Interviewer: The starting design is an antibody Fv against a bacterial MoaD/ThiS family protein.

The target sequence is: MEITVKLFATLRKYLPEGSDRFSCHLQLDSDVKVLDVIKKLGIPEDMPKIILINGIHAKIDQKLKNGDLVAIFPPVAGG

The starting heavy and light chains are: VH: QVQLVQSGAEVKKPGSSVKVSCKASGGSFKDGAMRWVRQAPGQGLEWIGRIDPTYGETNYNQKFKGRATITADKSTSTAYMELSSLRSEDTAVYYCARRGDPRYDSRDYWGQGTLVTVSS VL: QIQLTQSPSSLSASVGDRVTITCSASSSVMFLYWYQQKPGKAPKAWIYYTNRLASGVPSRFSGSGSGTDYTLTISSLQPEDFATYYCQQFSLYIATFGGGTKVEIK

Predicted starting complex, target first:
């Protein structure tokens, strides 16, 4: 399956080289969860994050479908 | 098609600085980072740093931190790499490079290279 | 910064040989890139995202690996494959190159 991953703010450093400023396209096996994408990009699994799939809040264990847009944000950080 | 054209060869004395330019055409200058890579004669590739032209964000190989300065001018679609306190071991061909837009092209694009010779 | 060690530094092989080049990272990387460079020319992107061939790269080339250990393989070496091959990683905005592997005709 193919998905688009958008990373925001400080998470953009986990984008592979050749990505768009906010996004990359990943080819994945079937039966893949958001957590598997996080691992593939090298994002720390225990880092607090907000996840949207196609604009809707999602959990880290949620399954993905071909063509999904996964957006990942850091939470609002205090100074 | 993205095309990168670099400034011409330079001969420099030790202790001076050099500023190499890289003009981009045939694509959006803002769509990706510009990279700088050098290659000393008979040696391998060495990454110097990058710039994201939209934010002006730069990142450098630790080896060159404090000596290399990468900048971009969006109005002329030109990136620059300046290396200060030159030494003979800085003699190399300097390249600018960027990846193509992943939606259309999986290649990357390299300038023709700029030979910088540092000699007394 | 992540160091990449390529092996061998050079090799001689005959047309038709299977050639394998390794790239070993000092710590885990998520994606590996390969470049081909011929004398007097700028490098060309050859393999990106570990195993995806860049546009125009012949199918006799393949890439594999994960974590710290990666390979580039040429299944049947052709005369036009004489070049130096470099691996590259990009992590947390910082890239590094391997030292290169020069492939020569025997």
């Amino acid at each position: 399956m193919e998905i688009t991953v958008k990373l925001f703010a400080t998470l953009r450093k986990y984008l592979p080289e050749g990505s768009d400023r906010f996004s990359c396209h990943l080819q994945l096996d079937s039966d893949v969860k958001v957590l598997d994408v996080i691992k593939k990009l090298g994002i720390p699994e225990d880092m607090p994050k907000i996840i949207l799939i196609n604009g809707i809040h999602a959990k880290i264990d949620q399954k993905l479908k071909n063509g999904d847009l996964v957006a990942i944000f850091p939470p609002v950080a205090g100074g | 098609q993205v095309q990168l054209v670099q400034s011409g060869a330079e001969v420099k004395k030790p202790g001076s600085s050099v500023k190499v330019s890289c003009k981009a055409s045939g694509g959006s200058f803002k769509d990706g980072a510009m990279r700088w890579v050098r290659q000393a004669p008979g040696q391998g590739l060495e990454w110097i740093g990058r710039i994201d032209p939209t934010y002006g964000e730069t990142n450098y190989n630790q080896k060159f931190k404090g000596r290399a300065t990468i900048t971009a001018d969006k109005s002329t679609s030109t990136a620059y790499m300046e290396l200060s306190s030159l030494r003979s071991e800085d003699t190399a061909v300097y390249y600018c490079a960027r990846r193509g837009d992943p939606r259309y092209d999986s290649r990357d694009y390299w300038g023709q290279g700029t030979l910088v010779t540092v000699s007394s | 910064q992540i160091q990449l060690t390529q092996s061998p530094s050079s090799l001689s092989a005959s047309v038709g040989d299977r050639v394998t080049i390794t790239c070993s990272a000092s710590s885990s990387v998520m994606f590996l890139y390969w470049y081909q460079q011929k004398p007097g020319k700028a490098p060309k992107a050859w393999i990106y995202y570990t195993n995806r061939l860049a546009s125009g790269v012949p199918s006799r080339f393949s890439g594999s690996g994960s974590g710290t250990d990666y390979t580039l393989t040429i299944s049947s070496l052709q005369p036009e494959d004489f070049a130096t091959y470099y691996c590259q990683q990009f992590s947390l905005y910082i890239a590094t190159f391997g030292g290169g592997t020069k492939v020569e005709i025997k």

How does the binder sit?

Designer: Every structure and binding outcome here comes from computation, not measurement. Numbering runs sequentially along each chain; binder residues are marked heavy or light.

The interface centres on a target loop. Light Phe31, Tyr49 and Phe90 surround target Pro16, while target Glu17 forms a salt bridge with heavy Arg35 and hydrogen bonds with light Tyr33 and Gln88. To either side, CDR-H2 meets target Arg21 and CDR-L1 covers the end of a helix around target Leu41.

Interviewer: Call the best design so far the template. The first step is light Tyr93His, in CDR-L3, where the tyrosine rests against target Lys13. Does it reduce affinity?

Designer: Yes, predicted affinity drops sharply. No reliable bound arrangement emerges, so I can only infer that a smaller, more polar ring covers the lysine's hydrocarbon stem poorly.

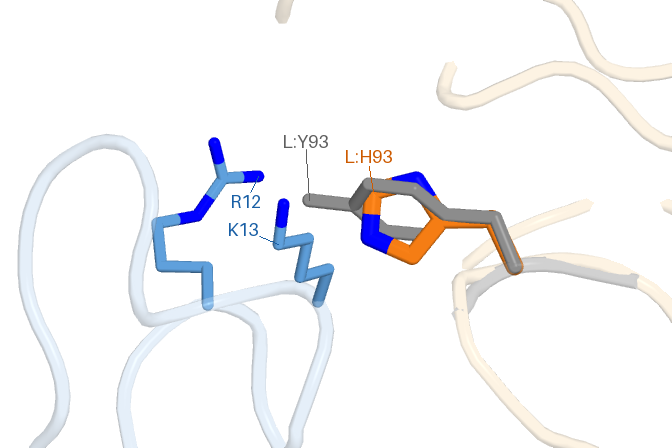
Light Tyr93His overlaid on the template's pose near target Arg12 and Lys13, with the old side chain gray, the new one orange and target residues blue. Each close-up shows one of several predicted models, with close polar atoms joined by dashes; the text follows the consensus of the predictions, so the two can differ.

Interviewer: Light Phe90, also in CDR-L3, lies against target Pro16 and Glu17. What does Phe90Leu do to complex formation?

Designer: Complex formation is predicted to be strongly disfavoured, and the binder's placement becomes uncertain. Leucine is hydrophobic too, but probably cannot replace the ring's broad face.

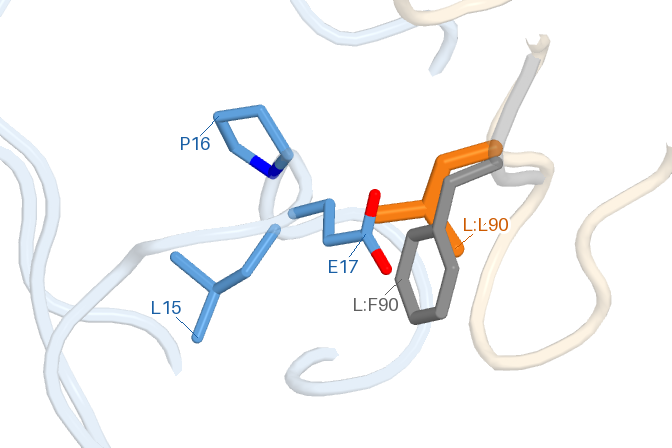
Light Phe90Leu overlaid on the template's pose, with target Leu15, Pro16 and Glu17.

Interviewer: Heavy Glu57, in CDR-H2, only grazes target Arg12. Would a Glu57Ile variant lose grip?

Designer: Yes, its modelled grip loosens greatly, leaving no dependable pose. So faint a contact hardly explains that, though the acid may offer useful attraction at a distance.

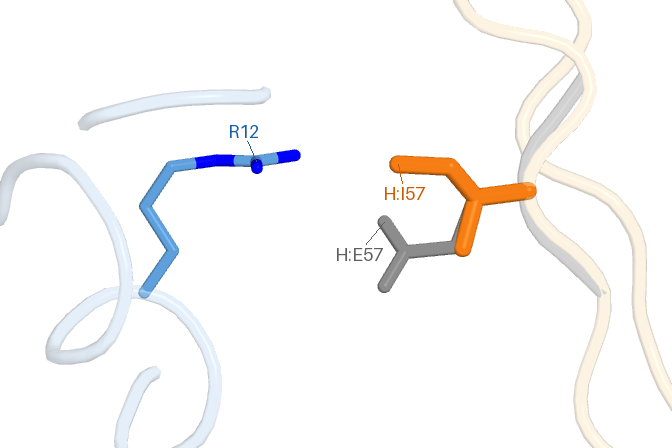
Heavy Glu57Ile overlaid on the template's pose, with target Arg12.

Interviewer: Light Phe31, in CDR-L1, nestles among target Pro16, Leu26, Lys40 and Leu41. With Phe31Tyr, is the complex more or less stable?

Designer: Far less stable, by prediction, with no trustworthy contacts to read. The added hydroxyl may crowd this largely hydrophobic pocket or be buried without a partner.

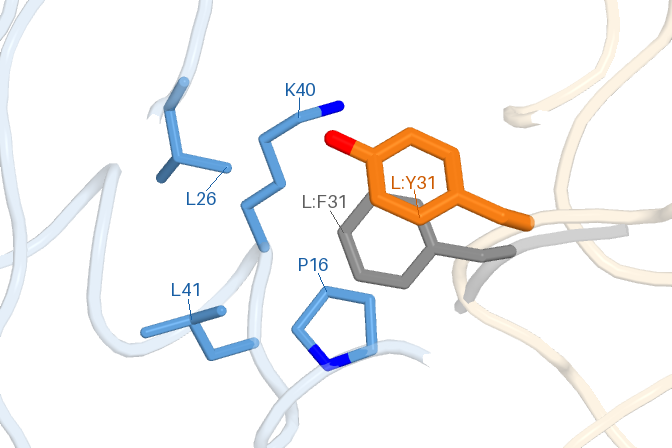
Light Phe31Tyr with target Pro16, Leu26, Lys40 and Leu41.

Interviewer: Heavy Thr54, in CDR-H2, touches target Arg21 and hydrogen-bonds to it. Does Thr54Glu reduce affinity?

Designer: No, predicted affinity increases, and this variant becomes the template. The glutamate lies against target Arg21 without the hydrogen bond. Elsewhere, heavy Arg103 gains a hydrogen bond to target His25, heavy Asp101 nears the like-charged target Asp20, and heavy Arg35 loses its packing against target Glu17. An acid beside arginine plausibly helps, although no salt bridge appears between them.

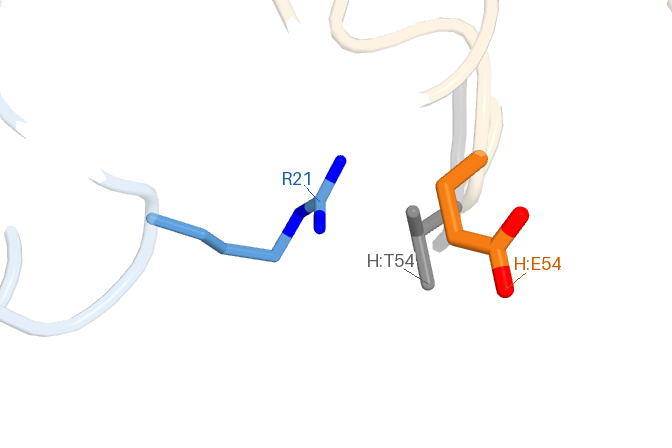
Heavy Thr54Glu with target Arg21.

Interviewer: On this template, light Phe90His changes the ring touching target Pro16 and Glu17. What do you predict for complex formation?

Designer: It is predicted to be heavily disfavoured, with no convincing docked arrangement. A flat ring alone seems insufficient; phenylalanine's size and nonpolar character probably matter too.

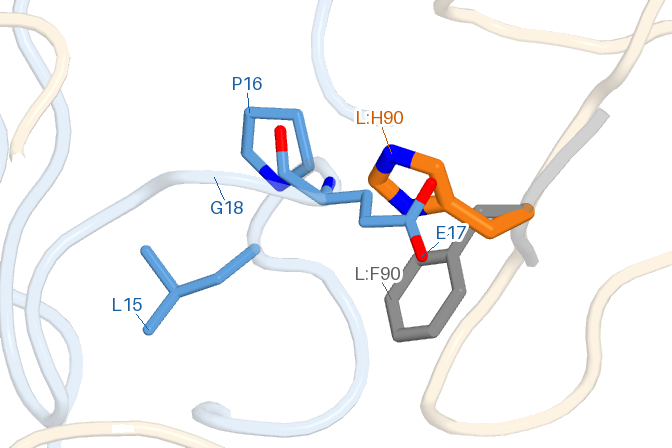
Light Phe90His overlaid on the template's pose, with target Leu15, Pro16, Glu17 and Gly18.

Interviewer: Light Tyr49, in CDR-L2, leans on target Pro16. Would Tyr49Phe loosen the grip?

Designer: Yes, the predicted grip is much looser, and the pose is unresolved. Only the hydroxyl is removed, yet it has no evident hydrogen bond to the target, so the contacts leave this unexplained.

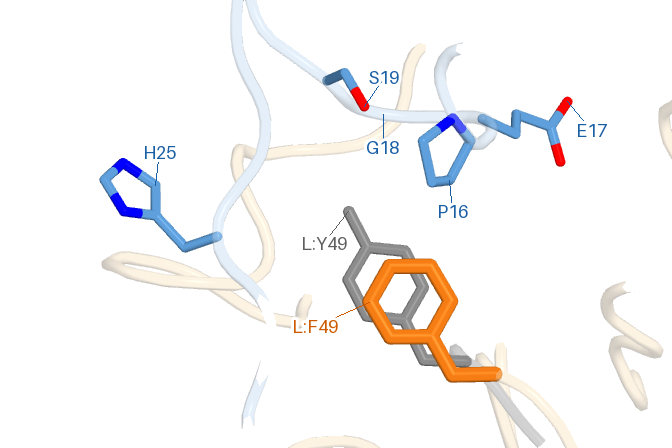
Light Tyr49Phe with target Pro16, Glu17, Gly18, Ser19 and His25.

Interviewer: Light Phe90Leu returns, again replacing the ring against target Pro16 and Glu17, now alongside heavy Glu54. More stable or less?

Designer: Much less stable in the prediction, again without a clear placement. The heavy-chain gain apparently cannot compensate for losing this ring.

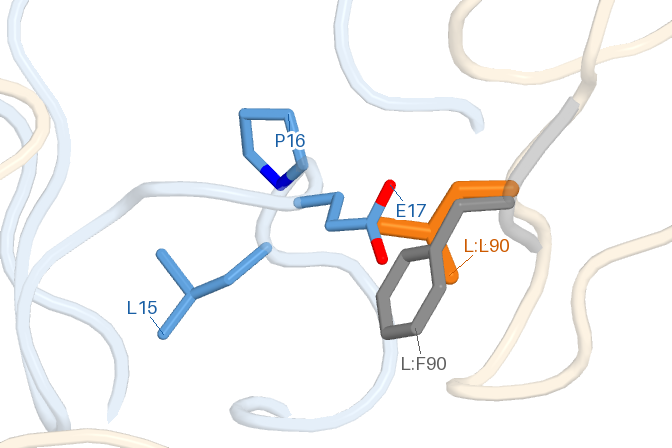
Light Phe90Leu overlaid on the template's pose, beside target Leu15, Pro16 and Glu17.

Interviewer: Light Tyr33, in CDR-L1, contacts target Glu17 and hydrogen-bonds to its backbone. Does Tyr33Phe reduce affinity?

Designer: Yes, computed affinity falls steeply, and no credible pose remains. Phenylalanine cannot make that hydrogen bond, which likely helps hold the target loop in place.

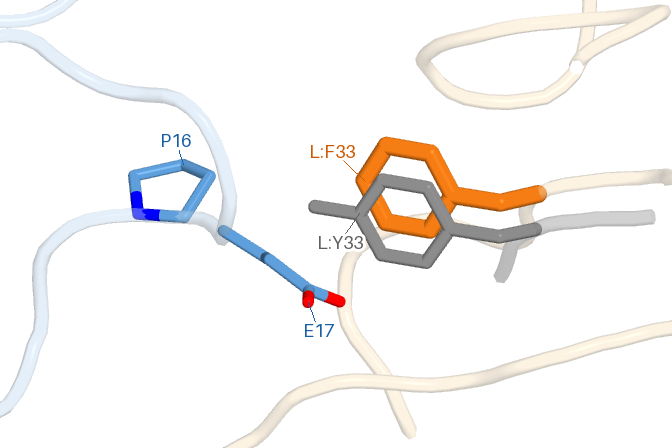
Light Tyr33Phe with target Pro16 and Glu17.

Interviewer: Light Ser91, in CDR-L3, has no consistent contact with the target. How does Ser91Tyr affect complex formation?

Designer: Complex formation is predicted to be strongly favoured, and the substitution joins the template. The tyrosine reaches target Tyr14 and Gly42 and hydrogen-bonds to the glycine's backbone, while heavy Arg103 loses its bond to target His25. The ring probably fills space that serine leaves empty.

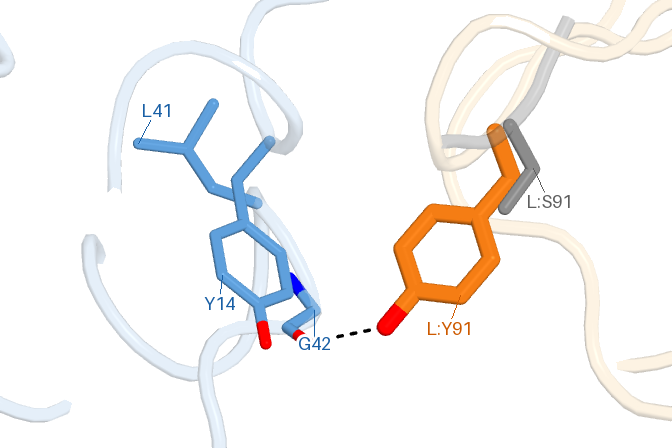
Light Ser91Tyr with target Tyr14, Leu41 and Gly42.

Interviewer: Light Arg52, in CDR-L2, lies along target Gln27. Would Arg52Asn cost any grip?

Designer: No, the expected grip stays about the same, and the template keeps arginine. Asparagine makes no lasting contact, suggesting that this one contributes little.

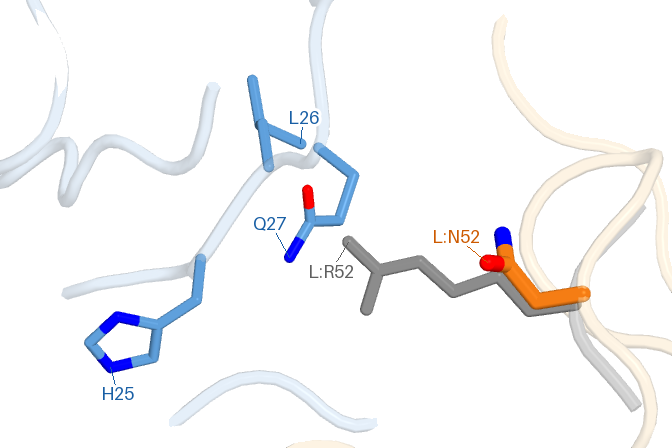
Light Arg52Asn with target His25, Leu26 and Gln27.

Interviewer: Light Met30, in CDR-L1, now touches target Lys40, Leu41 and Gly42. Does Met30His make the complex more or less stable?

Designer: More stable, as modelled, so it is carried forward. Histidine keeps those contacts and hydrogen-bonds to the backbone of target Lys39 and Lys40, while its own backbone also bonds to that Lys40. Heavy Arg103 regains its bond to target His25. Helix ends expose backbone carbonyls, which may explain why a hydrogen-bond donor suits this spot.

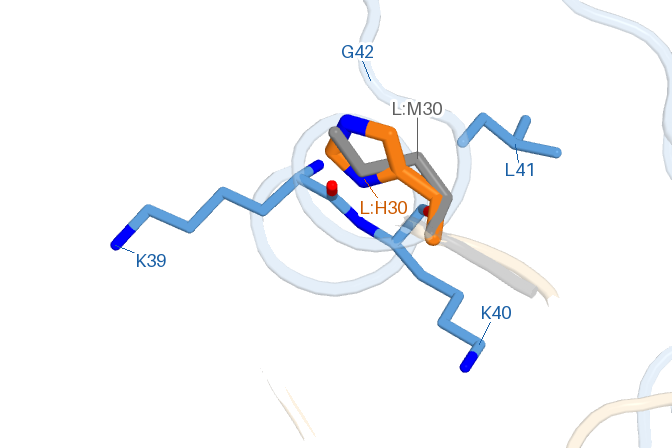
Light Met30His with target Lys39, Lys40, Leu41 and Gly42.

Interviewer: Heavy Asp101, in CDR-H3, sits near another acid, target Asp20. Does Asp101Ser reduce affinity?

Designer: No, predicted affinity seems steady, and the template is unchanged. Serine just brushes target Gly18 and Asp20. Any repulsion it relieves is presumably small, perhaps because water screens the charges.

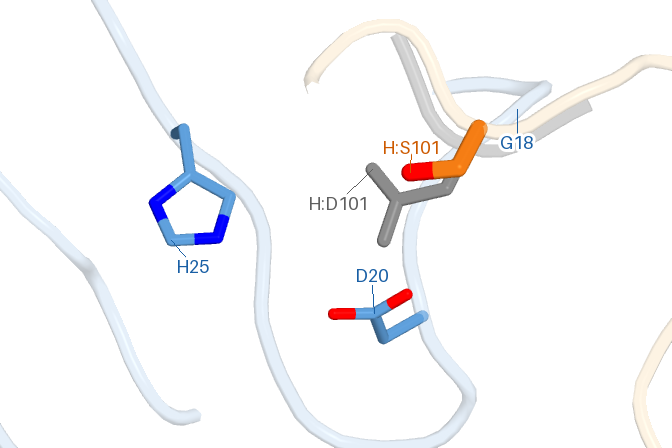
Heavy Asp101Ser with target Gly18, Asp20 and His25.

Interviewer: Light Tyr93Phe removes the hydroxyl from the ring against target Lys13. What happens to complex formation?

Designer: It is predicted to be essentially unaffected, so tyrosine stays. Phenylalanine touches target Arg12 as well as Lys13, and heavy Asp52 and Glu57 gain salt bridges to that arginine, without net benefit. The hydroxyl appears dispensable here.

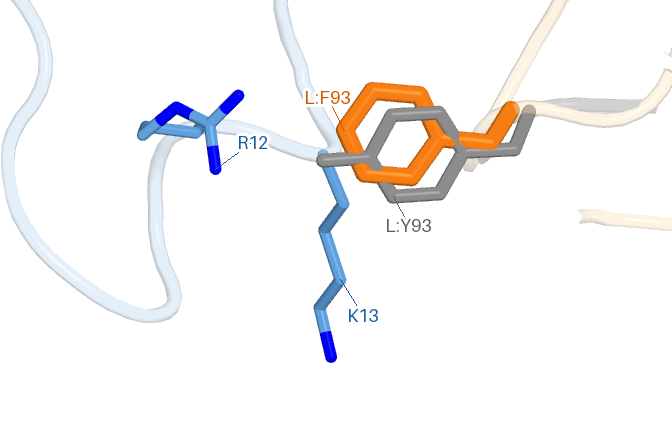
Light Tyr93Phe with target Arg12 and Lys13.

Interviewer: Light Tyr91 contacts target Tyr14 and Gly42, bonding to the latter's backbone. Would a Tyr91Phe variant lose grip?

Designer: No, its modelled grip is much the same, and the template stands. The ring keeps both contacts, though its hydrogen bond disappears, as does one between the backbones of light Leu92 and target Lys13. That points to packing as tyrosine's main advantage over serine.

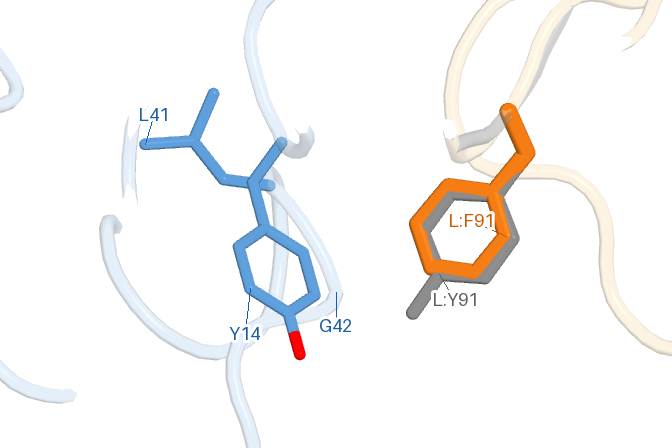
Light Tyr91Phe with target Tyr14, Leu41 and Gly42.

Interviewer: Heavy Lys30, in CDR-H1, hydrogen-bonds through its backbone to target Arg21. With Lys30Arg, is the complex more or less stable?

Designer: About equally stable by prediction, so lysine remains. Arginine makes the same backbone bond and carries the same charge, which probably explains the tolerance.

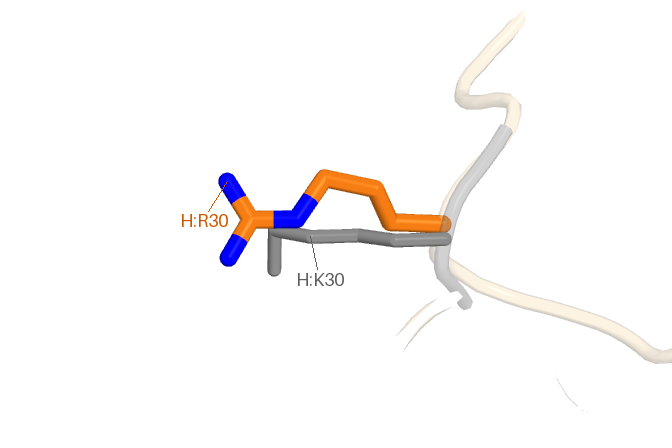
Heavy Lys30Arg, with no target residue near enough to be drawn.

Interviewer: Light Phe90Ile puts a branched side chain where the ring meets target Pro16 and Glu17. Does it reduce affinity?

Designer: Yes, predicted affinity decreases greatly. Isoleucine touches target Glu17 but no longer Pro16. Light Gln88 loses its hydrogen bond to target Glu17, and light Leu92 its backbone bond to target Lys13, although heavy Arg99 gains a salt bridge to target Glu17. Like leucine and histidine, isoleucine seems unable to reproduce the phenyl ring's fit.

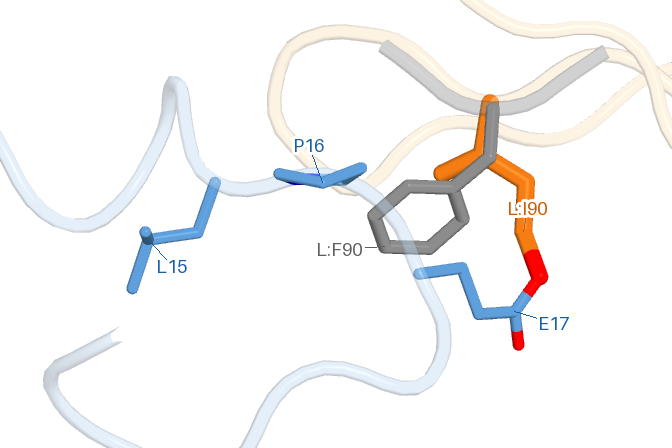
Light Phe90Ile with target Leu15, Pro16 and Glu17.

Interviewer: Light Tyr93Ile replaces the ring beside target Lys13 with an aliphatic group. What is the prediction for complex formation?

Designer: It is predicted to be strongly disfavoured. Isoleucine still touches target Lys13, and heavy Glu54 gains a salt bridge to target Arg21, so the contacts do not account for the loss. Taken with histidine and phenylalanine, it suggests a preference for a six-membered aromatic ring.

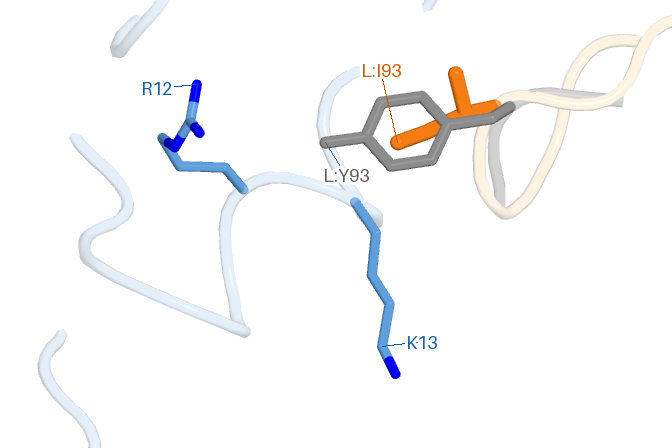
Light Tyr93Ile with target Arg12 and Lys13.

Interviewer: Which variant ranks highest overall?

Designer: The one combining heavy Thr54Glu, light Ser91Tyr and light Met30His, which is predicted to bind far better than the start, with a confidently modelled interface.

Its sequences are: VH: QVQLVQSGAEVKKPGSSVKVSCKASGGSFKDGAMRWVRQAPGQGLEWIGRIDPEYGETNYNQKFKGRATITADKSTSTAYMELSSLRSEDTAVYYCARRGDPRYDSRDYWGQGTLVTVSS VL: QIQLTQSPSSLSASVGDRVTITCSASSSVHFLYWYQQKPGKAPKAWIYYTNRLASGVPSRFSGSGSGTDYTLTISSLQPEDFATYYCQQFYLYIATFGGGTKVEIK

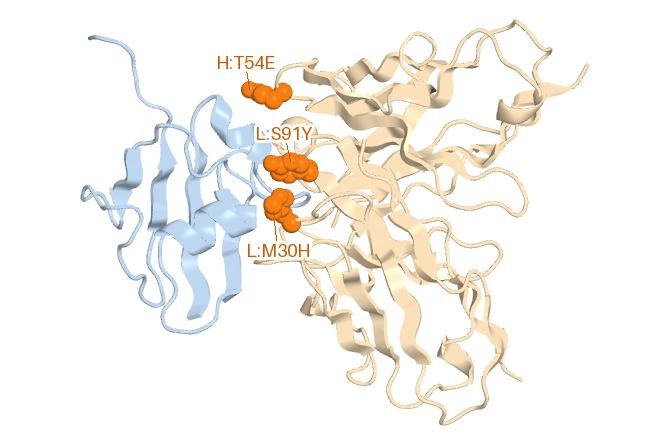
The whole final complex, with the target pale blue, the binder pale orange and side chains that differ from the start as orange spheres.

Interviewer: What does this target want from a binder?

Designer: The predictions favour closely fitted light-chain aromatics around target Pro16 and Glu17: phenylalanine at light 31 and 90, and tyrosine at light 33 and 49. Heavy Arg35 and light Gln88 give that glutamate polar partners, though neither is varied here.

Around this core, they favour tyrosine or phenylalanine at light 91 and 93, histidine at light 30 to bond with the helix end, and glutamate at heavy 54 beside target Arg21. Light 52, heavy 30 and heavy 101 each tolerate the one substitution tried, without gain.

They argue against aliphatic residues or histidine at light 90 and 93, and against replacing heavy Glu57 with isoleucine. Each hydroxyl needs judging in its own setting: predicted binding survives removing one at light 91 or 93, but suffers badly from removing one at light 33 or 49, or adding one at light 31.